Design review of a nanobody against a plasmid maintenance system killer protein

The target was the plasmid maintenance system killer from Hyphomicrobiales: MIKTFKHQGLYELFYEGATAKIDKKMHARIIVRLDRLEQVASISELNLPGYDFHSLKGFKPTRYTIHVNGPWCITFEIEDGDVYNVDFEQYH

The starting binder was a 116-residue nanobody (VHH): QVQLVESGGGLVQPGGRLRLSCAASGFDIDSHSIQWYRQSPGTERELVAAIVRSRGLTDYGDSVKGRFTISRDNAKTTVYLEMNSLKPEDTATYYCSALYDSEIYWGRGTQVTVSS

A model of the two together, with the target as the first chain:
């Protein structure tokens, strides 16, 4: 289950289905990915088409990333099947 | 029990149209995102289209954007994929998919063949 968000726009998309903080063209793709994160039991379940799931170097605890669109990714940490510090970041 | 049943596939000429149906049972389709994927032999499954829970926002794979339309009929518990301007490259098995209660459900698939 998702326990915490770092990005308010992701929080609004997950709970309210809309936000002014993220480009509308990405909203549907983000919502599908957040719903997947909410229900994940193990990280291997995130190896899905178009997600480009992998860990980010240099973080403790480990941070993971899944691709959304262009340079935009959802990043997060996982502990015991729960998801923390969900953020929306650009990676190039 | 959750079940997804695709229908509407077939053989069609380039430039033609088809409408695929995904009949859903065992959950409320308005409360869950429903997706169409496709797969050709020797390739990985790829996203075709998605319709998200409640608000009906949609997403499309780049290769089908502008040609395909996903929609939902809650009264019939069915999700549709309208496919226009079909190309030989659209030939694949099309799968309906949903995430429910922490599991991914897949339909059996319906074959679409675009050939002259």
């Amino acid at each position: 289950m998702i326990k915490t968000f770092k990005h308010q726009g992701l929080y609004e998309l997950f709970y309210e289905g809309a936000t002014a903080k993220i480009d509308k063209k990405m909203h549907a793709r983000i919502i599908v990915r957040l719903d997947r994160l909410e229900q994940v039991a193990s990280i291997s379940e995130l190896n899905l088409p178009g997600y480009d799931f992998h860990s980010l170097k240099g973080f403790k605890p480990t941070r993971y990333t899944i691709h959304v669109n262009g340079p935009w990714c959802i990043t997060f940490e996982i502990e015991d099947g729960d998801v923390y510090n969900v953020d929306f970041e650009q990676y190039h | 029990q959750v079940q997804l049943v695709e229908s509407g596939g077939g053989l069609v000429q380039p430039g033609g149209r088809l409408r695929l149906s995904c009949a859903a049972s065992g959950f409320d389709i308005d409360s869950h995102s429903i997706q169409w994927y496709r797969q050709s032999p020797g390739t990985e499954r790829e996203l075709v289209a998605a319709i998200v829970r409640s608000r009906g926002l949609t997403d499309y794979g780049d290769s089908v954007k502008g040609r395909f339309t996903i929609s939902r009929d809650n009264a019939k518990t069915t999700v549709y994929l309208e496919m226009n301007s079909l190309k030989p490259e659209d030939t694949a098995t099309y799968y309906c998919s949903a995430l429910y209660d922490s599991e991914i459900y897949w339909g059996r698939g319906t074959q679409v063949t675009v050939s002259s």

The site was largely helical. On the target it ran from Phe14 and the turn at Glu16 to Ala18, across Ala28, Arg29, Ile31, Asp35, Arg36 and Gln39, to Glu45, Leu48 and Pro49. The binder's CDR2 covered the part from Phe14 to Asp35, its CDR3 met Arg36 and Gln39, and its framework Tyr37 rested on Pro49. Numbering is sequential along each chain and follows no antibody scheme.

Every structure, gain, loss and unchanged result here was a computed estimate, not a measurement. Each mutant was built on and compared with the reference, the best design up to that point.

1. S54I changed a CDR2 serine that had no steady contact with the target. The mutant ranked better and became the reference. Ile54 lay against target Glu16 and Gly17, and binder Leu99 picked up a contact with target Asp35. The larger, nonpolar side chain probably covered surface that serine had left open.

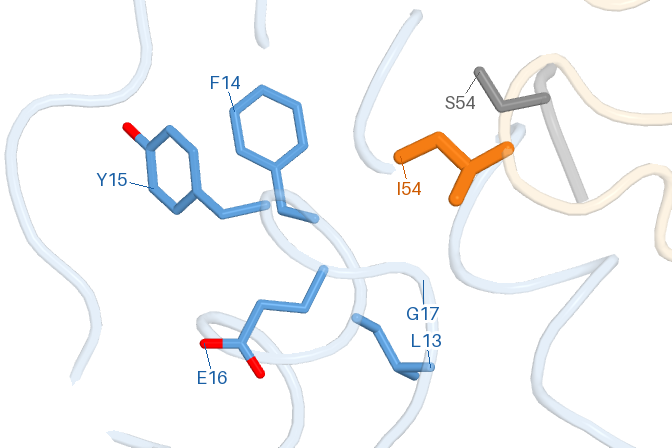
S54I is shown with the old side chain in gray, the new one in orange and target residues Leu13 to Gly17 in blue. Only one of the repeated predictions is pictured each time, with dashes for its possible hydrogen bonds; the discussion ignores those that don't recur across predictions.

2. D59S removed the CDR2 aspartate that lay against target Arg29 and formed a salt bridge with it. The result was a large predicted loss. The binder could no longer be placed with confidence, which suggested that the charge pair helped to anchor it.

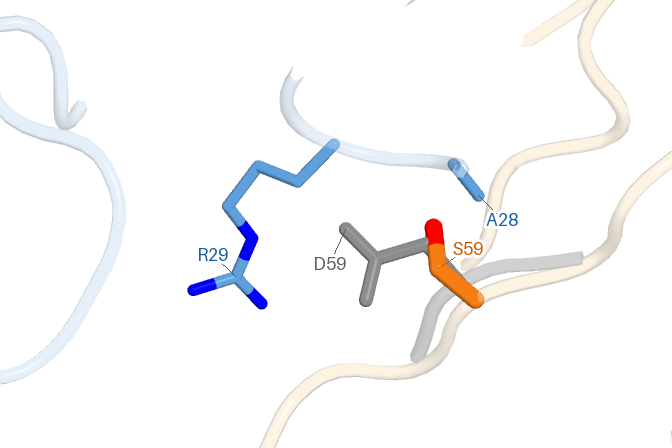
D59S is overlaid on the reference pose beside target Ala28 and Arg29.

3. L57Y put a tyrosine in place of the CDR2 leucine resting on target Ala28. This mutant was a far poorer predicted binder. No reliable complex emerged, perhaps because a spot that suited leucine could not take a long, rigid ring.

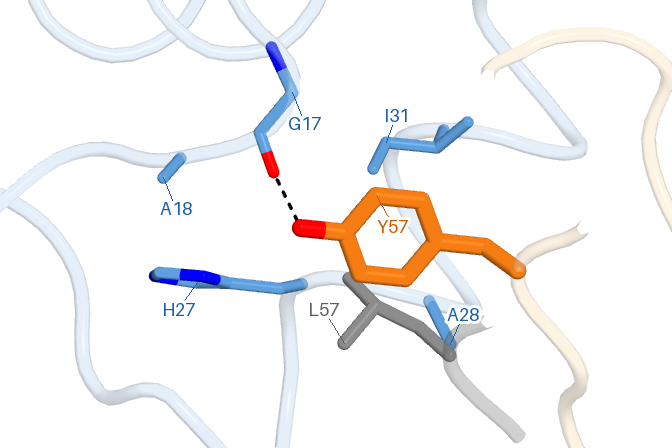
L57Y is shown among target Gly17, Ala18, His27, Ala28 and Ile31.

4. R53L replaced the CDR2 arginine that hydrogen-bonded to the backbone of target Phe14 and formed a salt bridge with target Asp35. It ranked far worse, and its binding position was uncertain. Leucine could supply neither polar interaction, the likely cause of the loss.

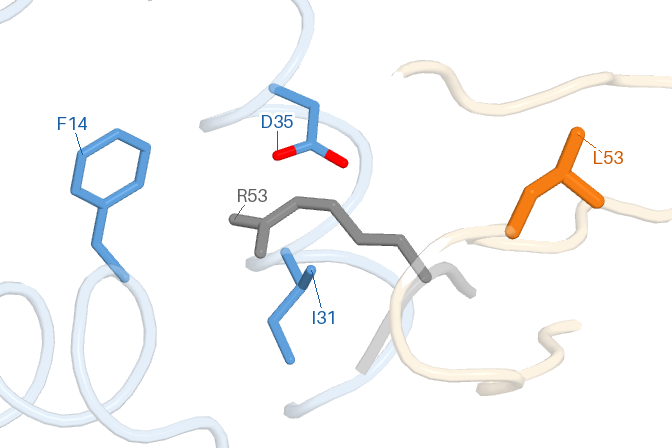
R53L is shown with target Phe14, Ile31 and Asp35.

5. T58K introduced lysine at a CDR2 threonine that only grazed target Ala28. The mutation was predicted to be harmful and left no dependable placement. So faint an original contact did not explain this, although added positive charge near target Arg29 may have been unfavorable.

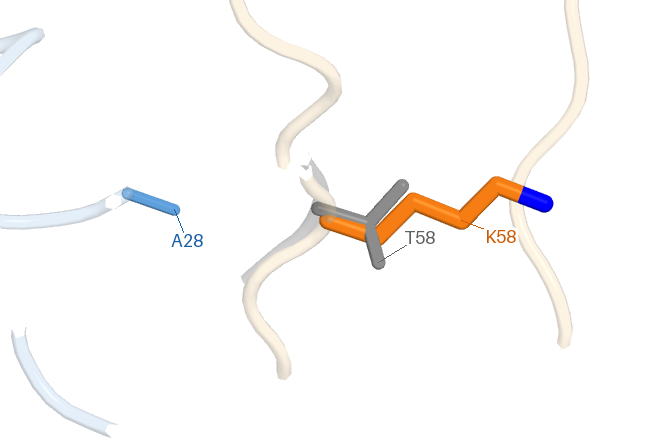
T58K is shown beside target Ala28.

6. D59E lengthened the binder's salt-bridge partner for target Arg29 by one methylene and kept its charge. The predicted loss was large, with no trustworthy model of the complex. Since serine and glutamate both fared badly, the position seemed to need aspartate's reach as well as its charge.

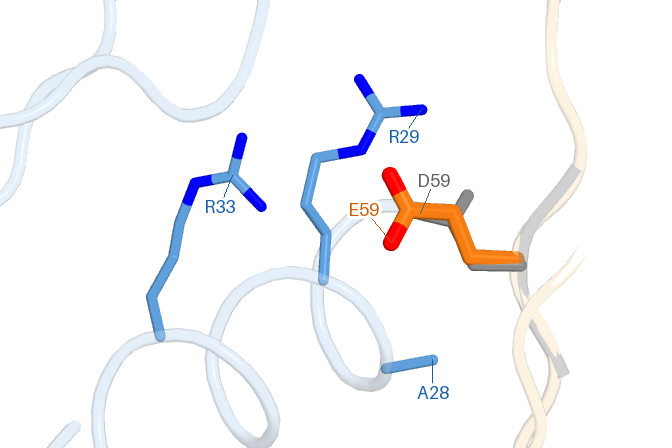
D59E is overlaid on the reference pose near target Ala28, Arg29 and Arg33.

7. D101S shortened a CDR3 residue whose backbone hydrogen-bonded to target Gln39. The mutant ranked worse. Ser101 lost that bond and scarcely reached Gln39, so the aspartate side chain may have helped hold the loop's backbone in position.

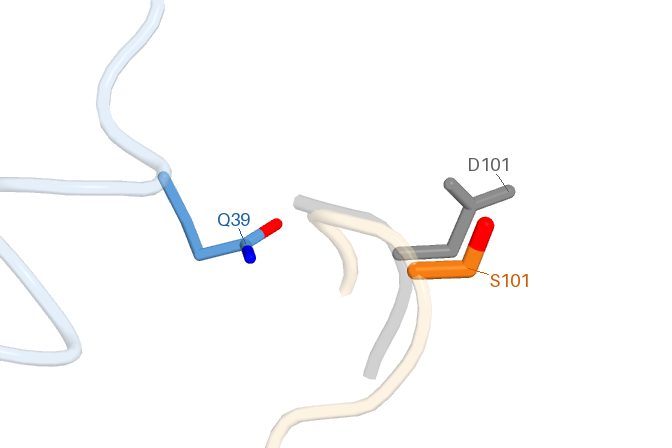
D101S is shown next to target Gln39.

8. S102G removed the side chain of a CDR3 serine that made two hydrogen bonds with target Gln39, one through its own backbone and one to the target's. This was a predicted gain, and Gly102 was carried forward. Only the bond from the binder's backbone remained. Contacts alone did not account for the gain, but glycine may have let the loop turn with less strain.

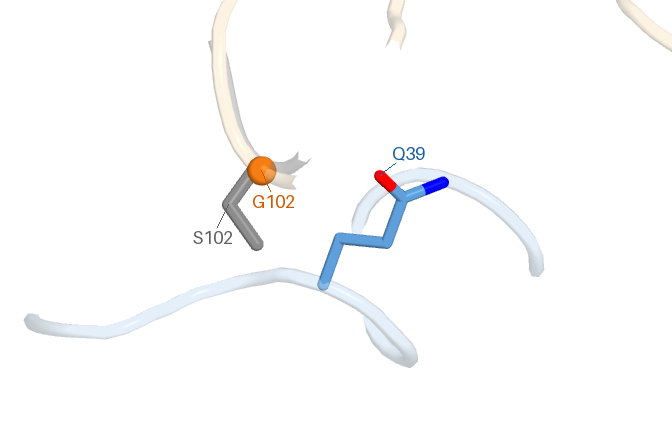
S102G is shown with target Gln39.

9. L99Y enlarged the CDR3 leucine that sat against target Asp35, Arg36 and Gln39. The mutant ranked far worse. Its placement was too uncertain to assign contacts, and the ring possibly lacked room among the neighboring side chains of this reference.

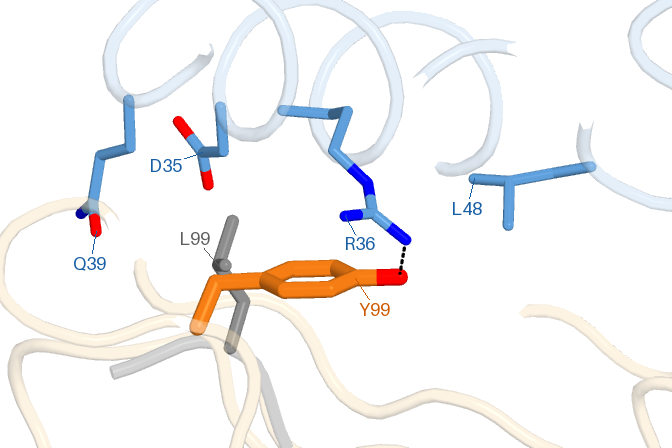
L99Y is shown among target Asp35, Arg36, Gln39 and Leu48.

10. E103R reversed the charge of a CDR3 residue with no lasting target contact. The mutant was a poorer predicted binder. Arg103 made no steady contact either, while binder Arg55 lost a hydrogen bond to the backbone of target Gly17. The effect was presumably indirect, through loop shape or extra positive charge facing an arginine-bearing site.

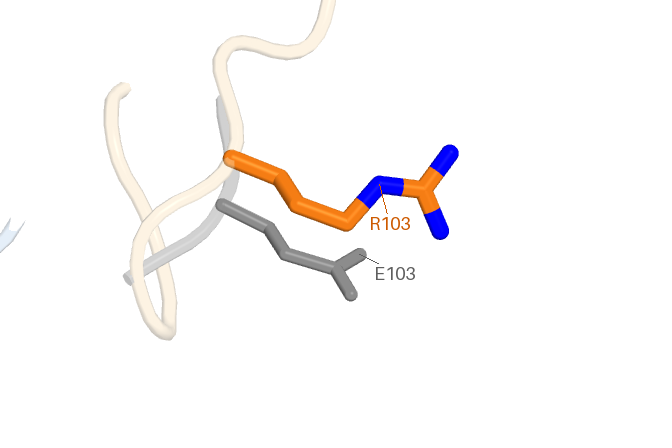
E103R is shown with no target residue close enough to draw.

11. I104T placed a smaller, polar residue where a CDR3 isoleucine leaned on target Arg36 and Leu48. It was predicted to be helpful and entered the reference. Thr104 hydrogen-bonded to Arg36, and binder Arg55 moved its hydrogen bond from the backbone of target Gly17 to that of Glu16. Threonine kept the branched shape while offering a hydroxyl, probably a better match for the charged end of Arg36.

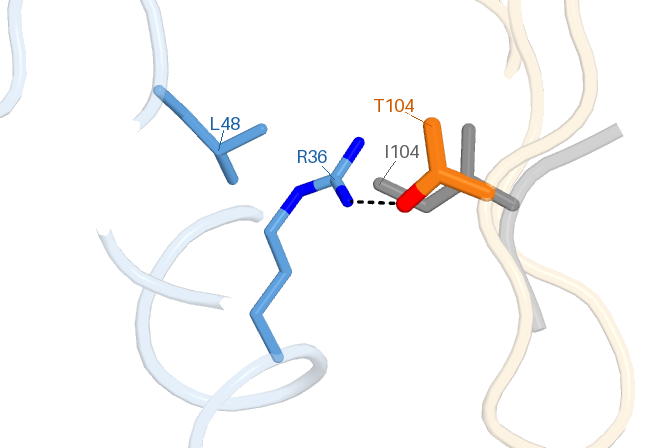
I104T is shown with target Arg36 and Leu48.

12. R55F+L99D altered two loops. In CDR2, Arg55 had bonded to the backbone of target Glu16 and lain over Gly17 and Ala18, while in CDR3, Leu99 had touched target Asp35, Arg36 and Gln39. The pair gave a large predicted loss. Asp99 formed a salt bridge with Arg36, but Phe55 merely brushed Glu16. The binder also lost its Ile54 contact with Glu16 and its hydrogen bonds from Asp101 to Gln39 and from Thr104 to Arg36. One new charge pair apparently could not repay losses in both loops.

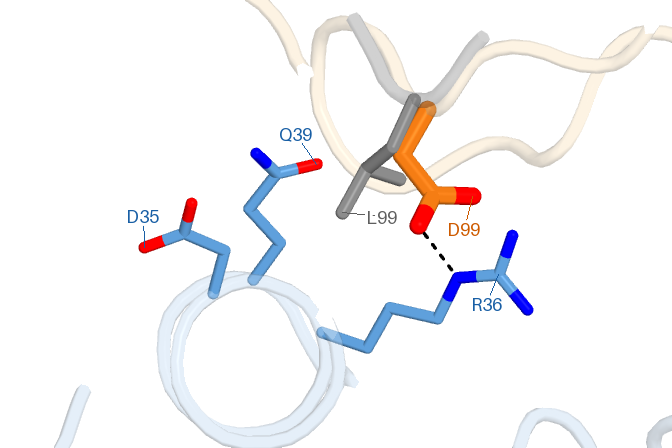
The L99D mutation of the pair is shown with target Asp35, Arg36 and Gln39.

13. R55F alone replaced the same arginine along target Glu16 to Ala18. It ranked worse. Phe55 rested on Gly17 but could not donate a hydrogen bond, a plausible cause, and binder Ile54 again lost touch with Glu16. The double mutant's steeper fall suggested that Asp99 had done further harm.

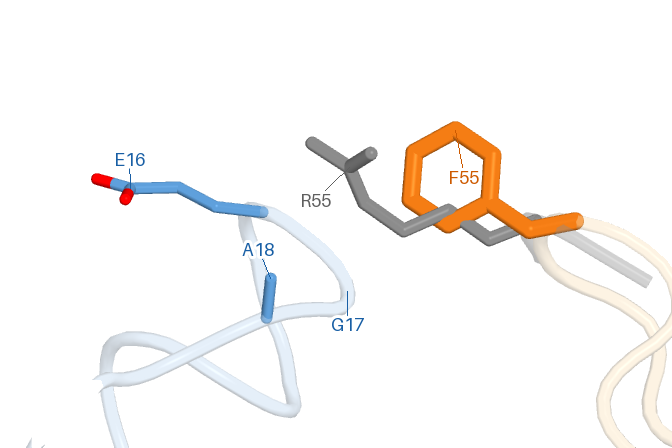
R55F is shown along target Glu16, Gly17 and Ala18.

14. R53Y+T104Q exchanged the binder arginine that engaged target Phe14, Ile31 and Asp35, along with the threonine bonded to target Arg36. The combination was predicted to be very harmful, and no convincing bound arrangement was found. Losing the salt bridge to Asp35 would fit the R53L result, but the two mutations were not separated.

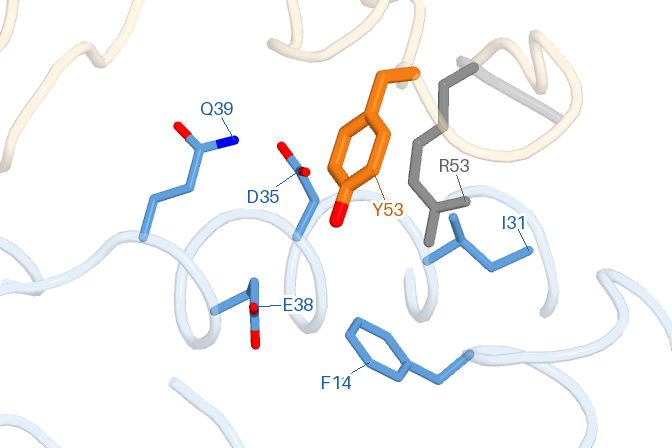
The R53Y mutation of the pair is shown with target Phe14, Ile31, Asp35, Glu38 and Gln39.

15. S33T added a methyl group to a CDR1 serine in marginal contact with target Val32 and Asp35. The mutant was a much poorer predicted binder. Thr33 gained a hydrogen bond to Asp35, but binder Arg53 no longer packed against that residue. Among other shifts, binder Ile54 left target Ile31, and binder Tyr37 traded target Pro49 for a hydrogen bond to Arg36. The extra bulk may have unsettled the surrounding fit despite the added bonds.

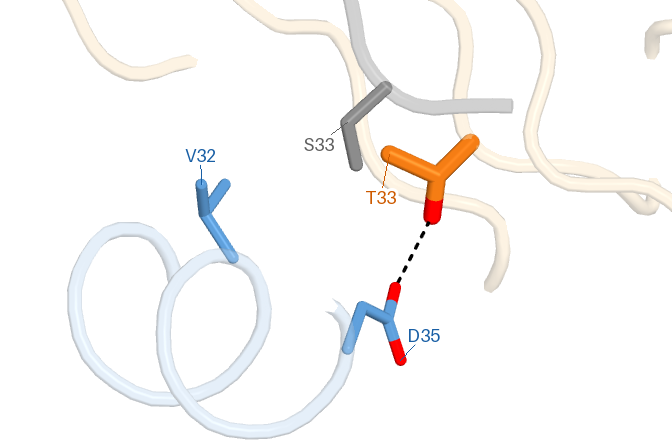
S33T is shown beside target Val32 and Asp35.

16. V52A+L99Y trimmed the CDR2 valine touching target Ala28 and enlarged the CDR3 leucine against target Asp35, Arg36 and Gln39. This mutant was a better predicted binder and became the reference. Ala52 only skimmed target Ile31, while Tyr99 lay against Arg36, Gln39 and Glu45 and hydrogen-bonded to the Gln39 backbone. Binder Thr104 gained side-chain and backbone hydrogen bonds to target Glu45, though binder Gly102 lost its bond to Gln39. Reaching Glu45 may have helped, but this comparison could not divide the credit. Unlike in mutant 9, the tyrosine was accompanied by Ala52 and Thr104.

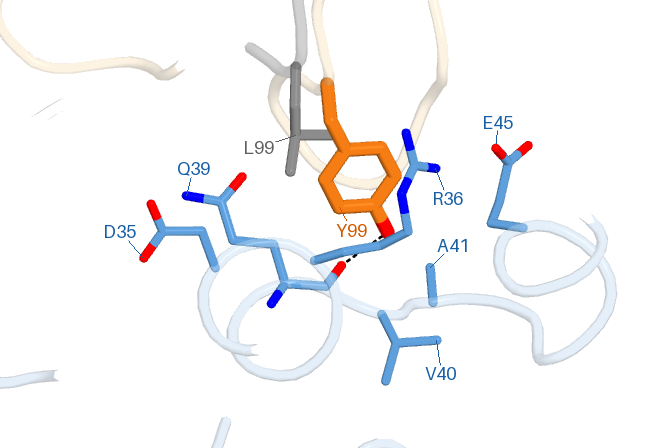
The L99Y mutation of the pair is shown with target Asp35, Arg36, Gln39, Val40, Ala41 and Glu45.

17. D101N neutralized the CDR3 aspartate whose backbone bonded to target Gln39. It was predicted to be harmless, ranking about the same, and the reference kept aspartate. Asn101 preserved the bond. Together with the serine result, this suggested that size and shape mattered more than charge here.

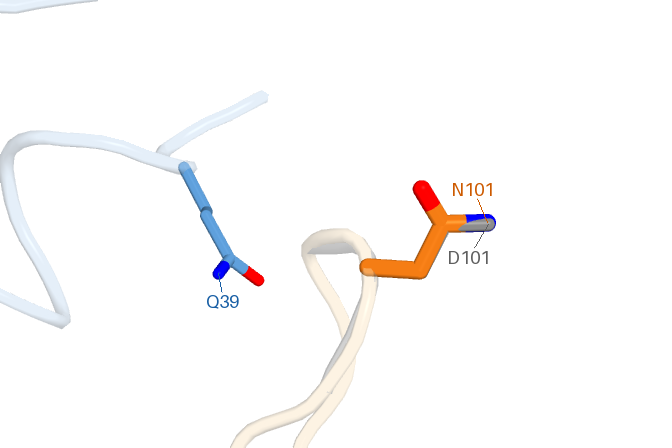
D101N is shown next to target Gln39.

18. G102L gave a bulky side chain to the CDR3 glycine that lightly touched target Gln39, Ala41 and Glu45. A large predicted loss followed. Leu102 pressed against Gln39 and bonded to it through its backbone, but binder Asp101 lost its own bond there. Target Glu45 also lost its contact with binder Tyr99 and its bond to the Thr104 backbone. With serine also ranking below glycine, a side chain here probably hindered the loop from settling.

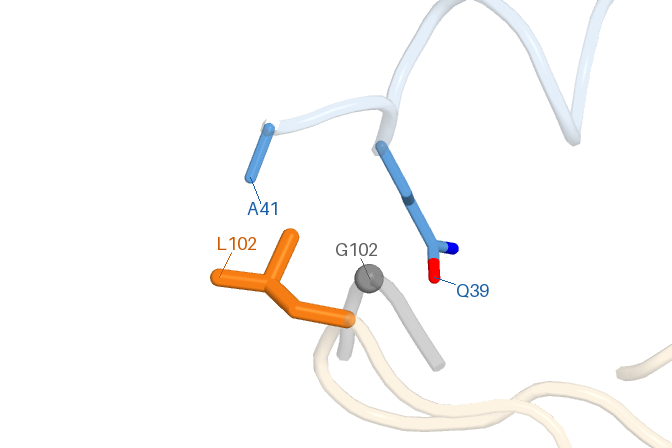
G102L is shown with target Gln39 and Ala41.

19. A52V restored valine at the CDR2 alanine that skimmed target Ile31. The mutant ranked worse, so alanine stayed. Val52 contacted target Ala28 and Ile31, but binder Arg53 lost its packing on Ile31, suggesting that alanine left the arginine room. This isolated a benefit of Ala52 in the presence of Tyr99. The mutant also kept a defined interface while differing from mutant 9 only at position 104, so Thr104 probably helped accommodate the tyrosine.

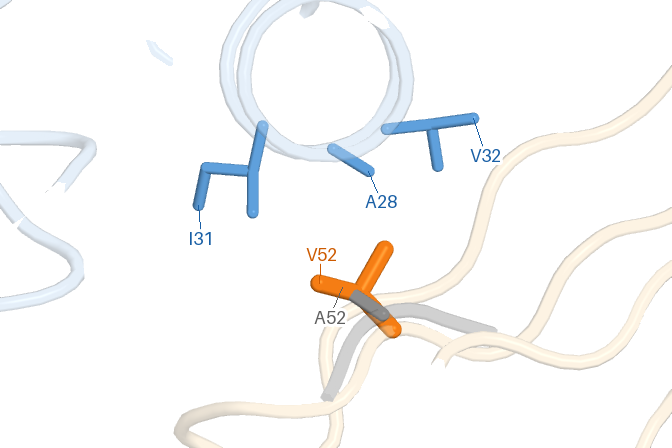
A52V is shown with target Ala28, Ile31 and Val32.

The best design overall was mutant 16, which carried V52A+S54I+L99Y+S102G+I104T. It ranked far better than the start, and its interface was predicted with confidence.

Its sequence was: QVQLVESGGGLVQPGGRLRLSCAASGFDIDSHSIQWYRQSPGTERELVAAIARIRGLTDYGDSVKGRFTISRDNAKTTVYLEMNSLKPEDTATYYCSAYYDGETYWGRGTQVTVSS

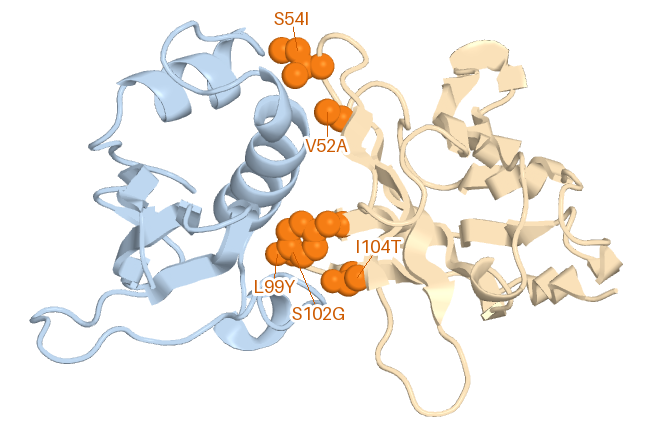
The final complex is shown with the target in pale blue, the binder in pale orange and the side chains that differ from the start as orange spheres.

The predictions favored a binder with two charged anchors in CDR2: Arg53 for target Asp35 and the Phe14 backbone, and Asp59 for target Arg29, which also bonded to the backbone of binder Tyr60. Around these they favored a small Ala52, Leu57 against target Ala28, a nonpolar Ile54 over target Glu16, Gly17 and Ile31, and Arg55 donating hydrogen bonds to the target backbone at Glu16 and Gly17.

In CDR3, the preferred residues worked as a set against target Arg36, Gln39 and Glu45. They were a small hydroxyl-bearing Thr104, glycine at 102, aspartate or asparagine at 101, and Tyr99 when accompanied by Thr104 and Ala52.

The predictions disfavored changing either anchor, even from aspartate to glutamate. They also disfavored added bulk at binder positions 33, 57 and 102, positive charge at 58 and 103, phenylalanine at 55 and probably aspartate at 99. A new hydrogen bond or salt bridge was not enough to improve predicted binding when several established contacts gave way around it.